# Substitutions in a minibinder against an NmrA-like domain

The surface this binder covered, on an NmrA-like domain-containing protein from Actinomycetes, included an exposed strand edge and the largely hydrophobic face of a neighbouring helix. It extended to a proline-containing loop and to the charged helix at the target's C-terminus.

Target sequence: MPGQLRSGDVVRGPYASAATSPIHPGDFAAAVIACLDAPSHAGQVYDVTGPVSLTHEEQIKLIGEALGRSLSYEELEPAVARKAISPYAPADVLFEDWGAHLDRPAHVTGTIERFIGRPLSTPAAWAADLASRI

Starting binder, 72 residues: MSEIKVTEAGEIIVKGVPLDKDGKKIPIPPDKNFKIFNYKNLRIEISDLYLRIYDGDKLLQEERRVNEIAYL

Predicted complex (target, then binder):
Amino acid sequence: MPGQLRSGDVVRGPYASAATSPIHPGDFAAAVIACLDAPSHAGQVYDVTGPVSLTHEEQIKLIGEALGRSLSYEELEPAVARKAISPYAPADVLFEDWGAHLDRPAHVTGTIERFIGRPLSTPAAWAADLASRI
Amino acid sequence: MSEIKVTEAGEIIVKGVPLDKDGKKIPIPPDKNFKIFNYKNLRIEISDLYLRIYDGDKLLQEERRVNEIAYL
């Protein structure tokens, strides 16, 4: 995706309506540190999510807003999109997961907020962080 | 979505890493765009694609993060 943004304002990819709940890397790091800092976490398994379910299309729009650009998401046929990303991504697994989660919200949990003792960074902050590295 | 599993020894394992049909971890691609977080003697590197934990120059753990949009 970063490579596409260097060459144009249309991001092409699969499943515009597939949703995930992206987490800011600072929040993820804080959760990891909290788990390392307390013995009570030993043996536990926690779901890690960001605070908001966002479709692929919504994520690209937020990244565009952070860049000061009007980005759009053009949905490709799954086979076309799979061929485009498979040289560097686990395409079969990603496409199976995305295809199974169309038109439904991604899982969101409060677990990480409890560990770090503060609200998670907003979707806008997540997008701004990602945009700063393009 | 990712999971954090903490082993009985206190080690961090990031679950949610895509696996192939045989249950093997799919390799993590290179990524030069990462942030660094420090905790005691540990250096935690986080990119869109991975978590790495170092002690000095020694890589102690490496796990895939699932930030699916980064693969587009």

Nothing was measured in the lab: the structures and the effects of each change were all computed. Each mutant was built on and compared with the working design, meaning the best one up to that point. All substitutions were in the binder.

## I26V/F37S

Binder I26, in a loop, rested against target P90, while F37, on the third strand, covered target P25, G26 and A29. Predicted binding was sharply reduced, and the starting design was kept.

The mutant could not be placed on the target with confidence. Losing a flat ring over small helix residues could have been costly, but this pair alone could not show which substitution was responsible.

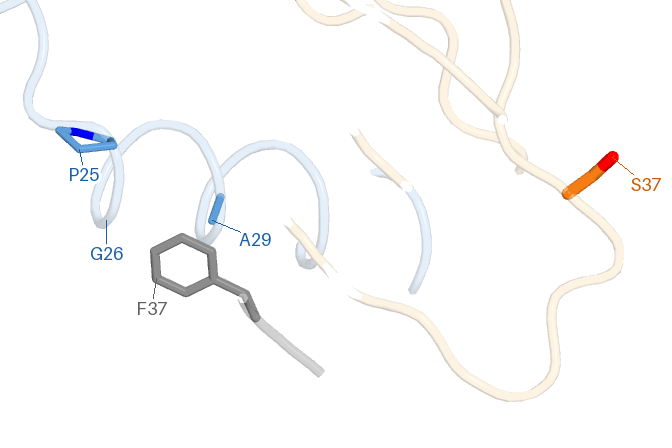
F37S near target P25, G26 and A29, with the mutant laid onto the earlier pose; in the close-ups, the old side chain is gray, the new one orange and target residues blue. Only one of the repeated predictions is pictured each time, with dashes for its possible hydrogen bonds; the text follows the consensus of the predictions, so the two can differ.

## I26V

Here only the binder's contact with target P90 was altered, by trimming I26. Predicted binding was essentially unchanged, and the substitution was not adopted.

Valine just grazed target A89 and P90. Since that was tolerated, the previous failure probably came mainly from F37S.

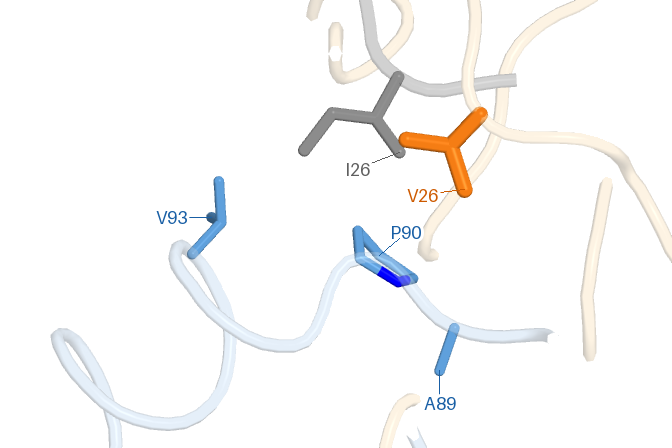
I26V beside target A89, P90 and V93.

## S2H/Y71K

Binder S2 made a backbone hydrogen bond with target V48. Y71, in the binder's tail, lay against target A89, P90 and L94, and its backbone bonded to Y88. Computed binding stayed about level, so neither change was kept.

H2 preserved the backbone bond, which needs no particular side chain. K71 only brushed target M1, P2, W126 and L130, suggesting that the tail could rearrange at little cost.

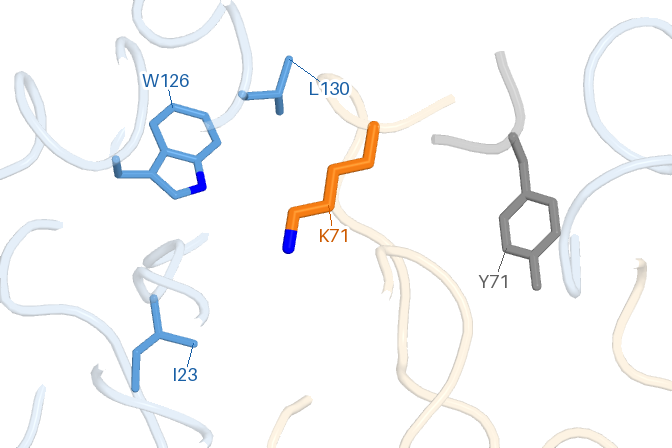
Y71K near target I23, W126 and L130, with the old binder laid onto the new pose.

## S2Q/I12V

Binder S2 offered only its backbone bond to target V48, and I12, on the second strand, sat against target V32, C35 and L36. Predicted affinity increased, and this mutant became the working design.

Q2 kept the bond and reached target F28, while V12 retained C35 and L36 but lost V32. Elsewhere, binder N33, R64 and R65 gained hydrogen bonds to target R133, Y88 and I23, respectively. Glutamine's reach or a slight reseating of the binder may have helped, but neither substitution was tested alone.

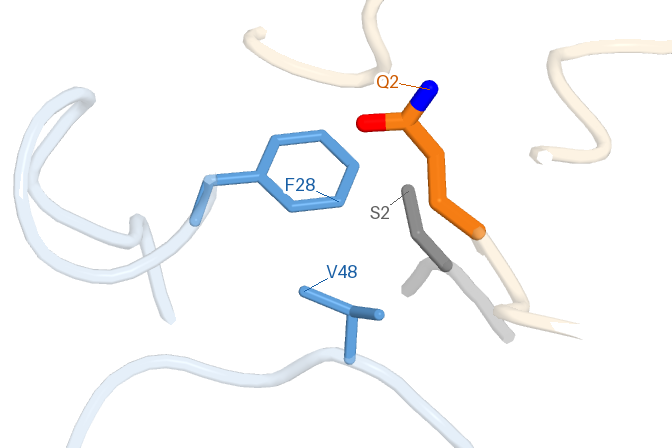
S2Q beside target F28 and V48.

## K35N

On the binder's third strand, K35 formed a salt bridge with target D129, though it also lay near the like-charged R133. Computed binding went down, and lysine stayed.

Asparagine made only glancing contact with target P25, D129 and R133. The salt bridge was apparently worth more than any relief from repulsion.

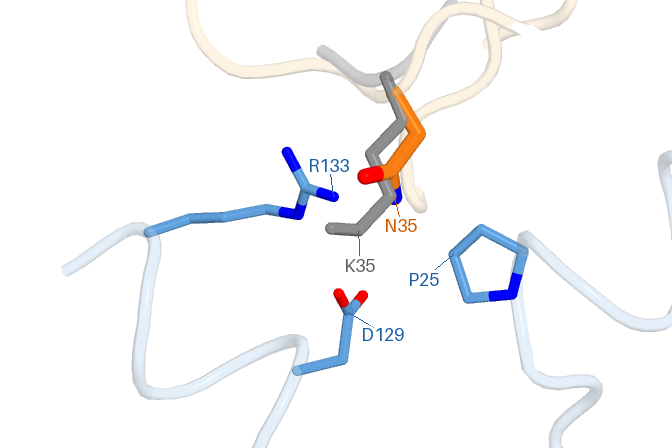
K35N near target P25, D129 and R133.

## I44Q

Binder I44, on the fourth strand, nestled against V32 and I33 of the target helix. Predicted affinity was far lower with glutamine, which was rejected.

Q44 hardly reached target I33, and binder loop contacts with target Y88, P90 and V93 also disappeared. A polar amide was probably a poor partner for these aliphatic side chains.

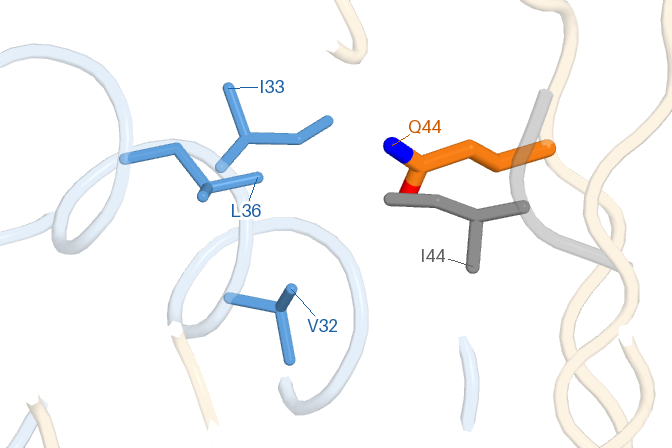
I44Q facing target V32, I33 and L36.

## K21H

K21, in a binder loop, leaned against target D92. The swap made no appreciable difference to predicted binding and was not carried forward.

Histidine kept that contact and added a hydrogen bond to target E96. Such a bond may gain little where water competes for both partners.

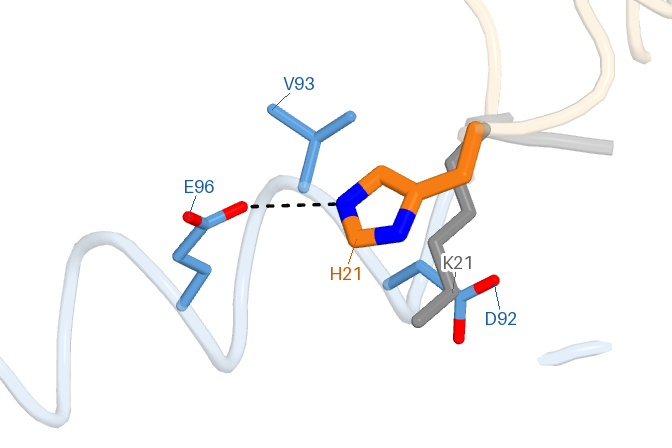
K21H near target D92, V93 and E96.

## Y39N/R65W

Binder Y39, on the third strand, lay across target I33 and L36 and hydrogen-bonded to D37. Loop residue R65 touched target F28 and bonded to the backbone of I23. The pair was predicted to diminish binding and was dropped.

N39 held on to I33 and the D37 bond but lost L36. W65 gave up its hydrogen bond while packing against target I23, P25 and F28. Either loss could have mattered, and the two could not be separated.

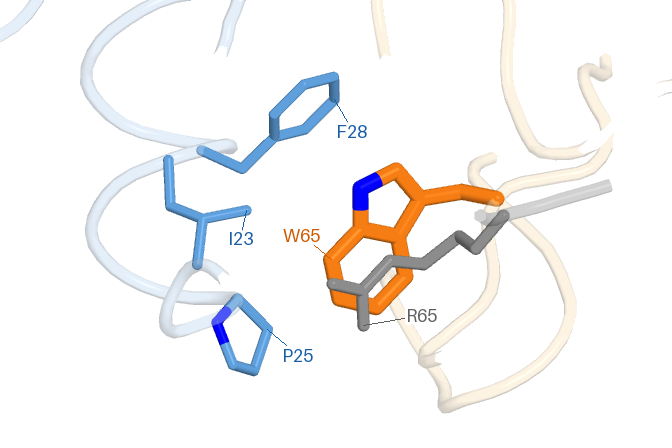
R65W beside target I23, P25 and F28.

## L72W

The binder's terminal L72 touched target M1, G13, P14 and Y73, with backbone bonds to M1 and Q4. Predicted affinity held roughly steady, so leucine remained.

Tryptophan reached target H56, I85 and W98 and bonded to Y73, but lost M1. Extra contact at a presumably mobile chain end seemed to count for little.

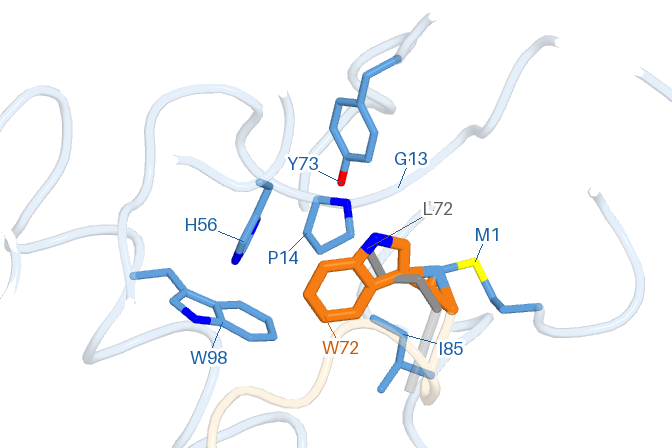
L72W among target M1, G13, P14, H56, Y73, I85 and W98.

## D20K/I69L

Binder loop residue D20 sat close to the like-charged target D92, and I69, in the tail, touched target H56, I60 and W126. Predicted binding was about the same, and both were left as they were.

K20 found no lasting partner, although binder K21 gained a salt bridge with target D92. L69 exchanged target W126 for Q59. The changes may have been individually neutral or may have cancelled out.

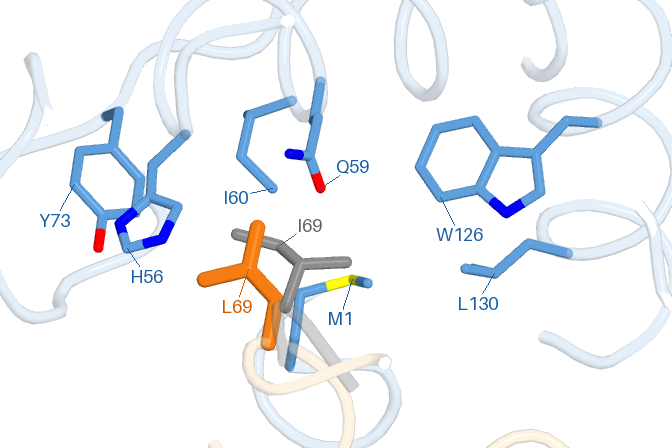
I69L with target H56, Q59, I60 and W126 among the surrounding residues.

## R64W

R64, on the binder's sixth strand, touched target P90 and hydrogen-bonded to the backbone of Y88. Tryptophan was predicted to boost binding, and it joined S2Q/I12V in the working design.

The indole spread over target P90, V93 and L94, and binder N67 picked up target W126 and L130. A broad ring probably suited this nonpolar patch better than a flexible, charged side chain.

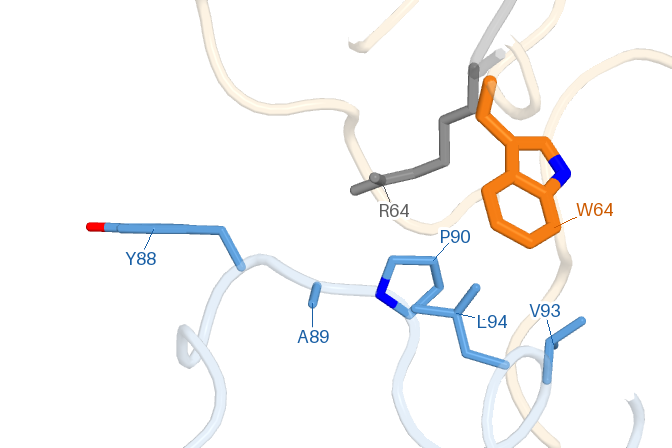
R64W near target Y88, A89, P90, V93 and L94.

## K35E

This substitution reversed the charge of binder K35, the salt-bridge partner of target D129. Predicted affinity decreased, and the working design stood.

Glutamate put a negative charge beside D129 and formed no bridge to target R133. Together with K35N, this suggested a preference for a positive side chain here.

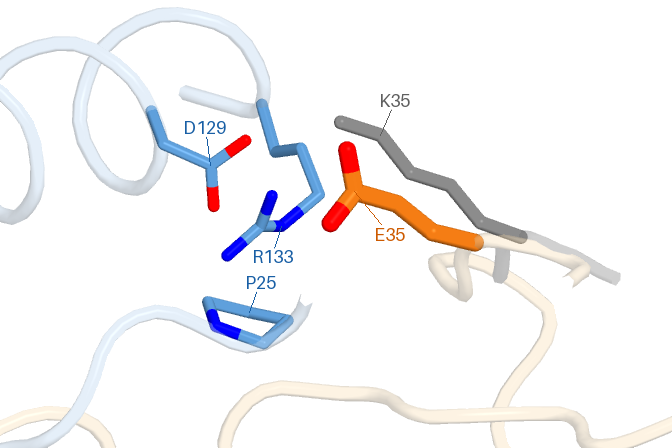
K35E near target P25, D129 and R133.

## I4V/I44V

Binder I4, on the first strand, paired its backbone with target Y46 and tucked its side chain among F28, A31, V32, C35 and V48. I44 touched target V32 and I33. Computed binding fell steeply, and both isoleucines were retained.

V4 kept the backbone pairing but packed only against V48, and V44 had no consistent target contact. Shortening both probably left the helix face underpacked, though each one's share was unknown.

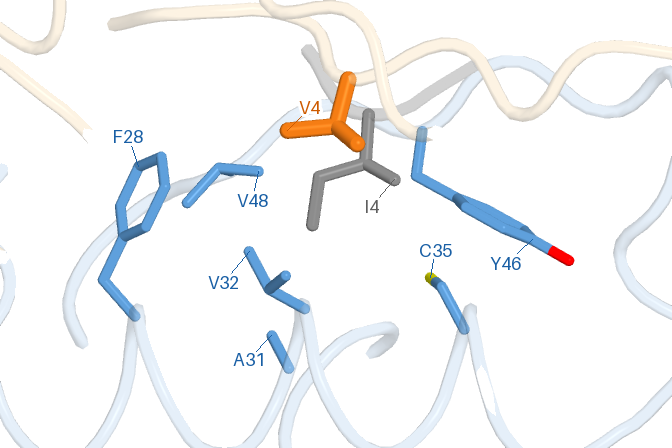
I4V among target F28, A31, V32, C35, Y46 and V48.

## I44F

Binder I44, against target V32 and I33, was next replaced by a larger hydrophobic residue. Predicted binding was greatly reduced, so phenylalanine was discarded.

F44 touched the same residues, so its contacts did not explain the drop. With glutamine and valine also appearing in poor mutants, the site may need isoleucine's particular size and shape.

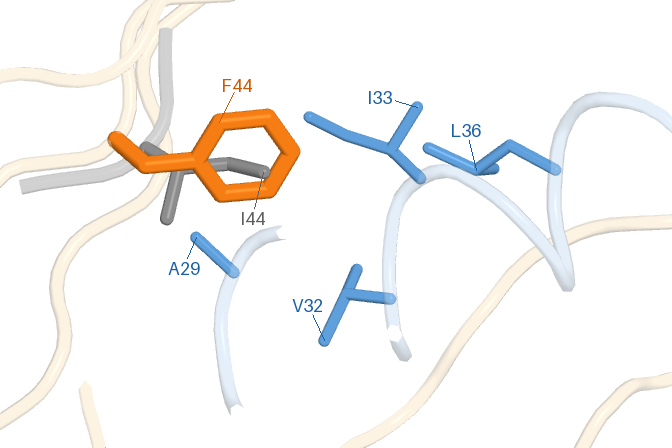
I44F facing target A29, V32, I33 and L36.

## Y39K

Binder Y39, which covered target I33 and L36 and bonded to D37, was now changed on its own. Predicted affinity was much lower, and tyrosine stayed.

Lysine formed a salt bridge with D37 and still touched I33, but lost L36, as asparagine had. The charge pair apparently could not replace the ring's packing.

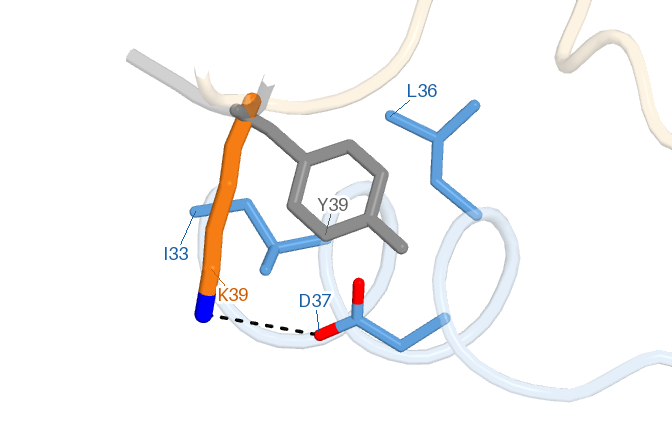
Y39K beside target I33, L36 and D37.

## P29S/Y39R

Binder P29, in a loop, touched target Y88, and Y39 spanned target I33, L36 and D37. Computed binding went down by a wide margin, and neither substitution was kept.

S29 made no stable contact, while R39 touched only L36. Losing proline may have contributed, but every replacement of Y39 had given up part of its footprint, suggesting that tyrosine's value lay in covering the whole patch.

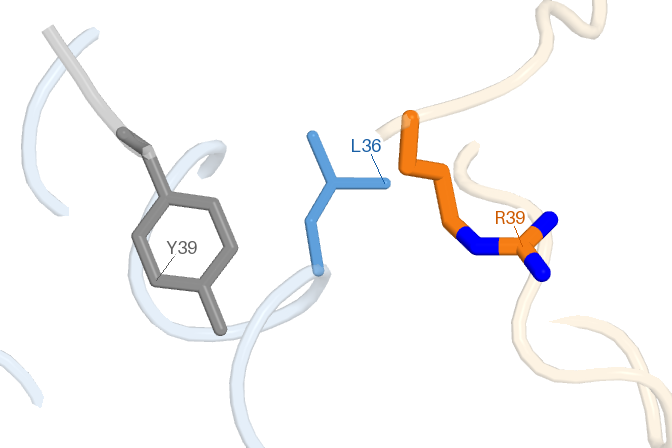
Y39R near target L36, with the old binder laid onto the new pose.

## E68Q

In the binder's tail, E68 touched target L94 and hydrogen-bonded to W98, but lay close to the acidic D97. Predicted binding was improved, and the substitution was carried forward.

Q68 settled in a different spot, against target P22 and W126, with a hydrogen bond to the latter. Removing the charge probably eased repulsion while preserving hydrogen bonding, though the accompanying shifts in the tail may also have contributed.

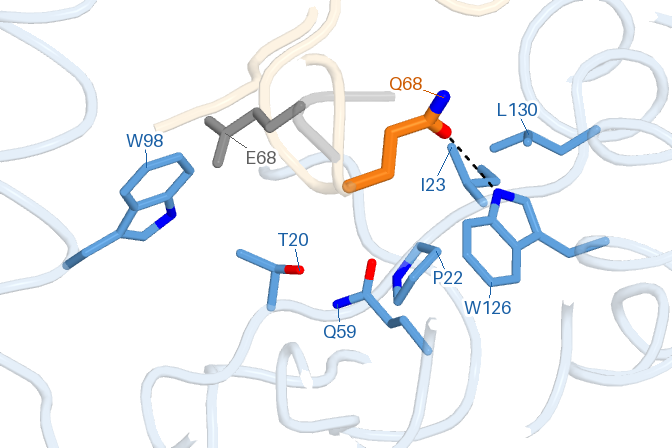
E68Q with target P22, W98 and W126 among the surrounding residues.

## The resulting design

The best design overall carried S2Q/I12V/R64W/E68Q. Its interface was modelled with confidence, and its predicted affinity was far higher than that of the starting binder.

Final sequence: MQEIKVTEAGEVIVKGVPLDKDGKKIPIPPDKNFKIFNYKNLRIEISDLYLRIYDGDKLLQEEWRVNQIAYL

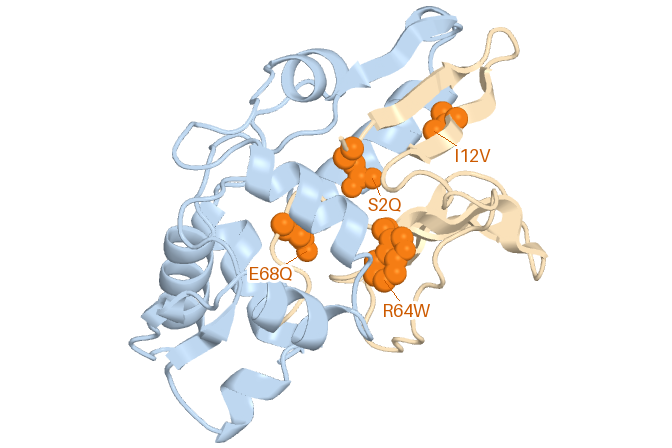
The whole final complex, with the target pale blue, the binder pale orange and side chains that differ from the start as orange spheres.

## What this target wants from a binder

The predictions favored a binder strand paired with the target backbone from G43 to V48, beside closely fitted hydrophobic side chains on the helix face from P25 to L36. On the binder, that meant isoleucine at 44, tyrosine at 39, probably an aromatic ring at 37 and, less certainly, isoleucine at 4.

Around that core, they favored a positive residue at binder position 35 facing target D129, tryptophan at 64 over target P90, and a neutral amide at 68. Q2 and V12 were supported only as a pair.

The changes to avoid were resizing the helix-facing side chains, trading their packing for polar contacts, and placing acids near target D97 or D129. Substitutions at binder positions 20, 21, 26, 69, 71 and 72 were tolerated but brought no clear gain in predicted binding, even when they added contacts.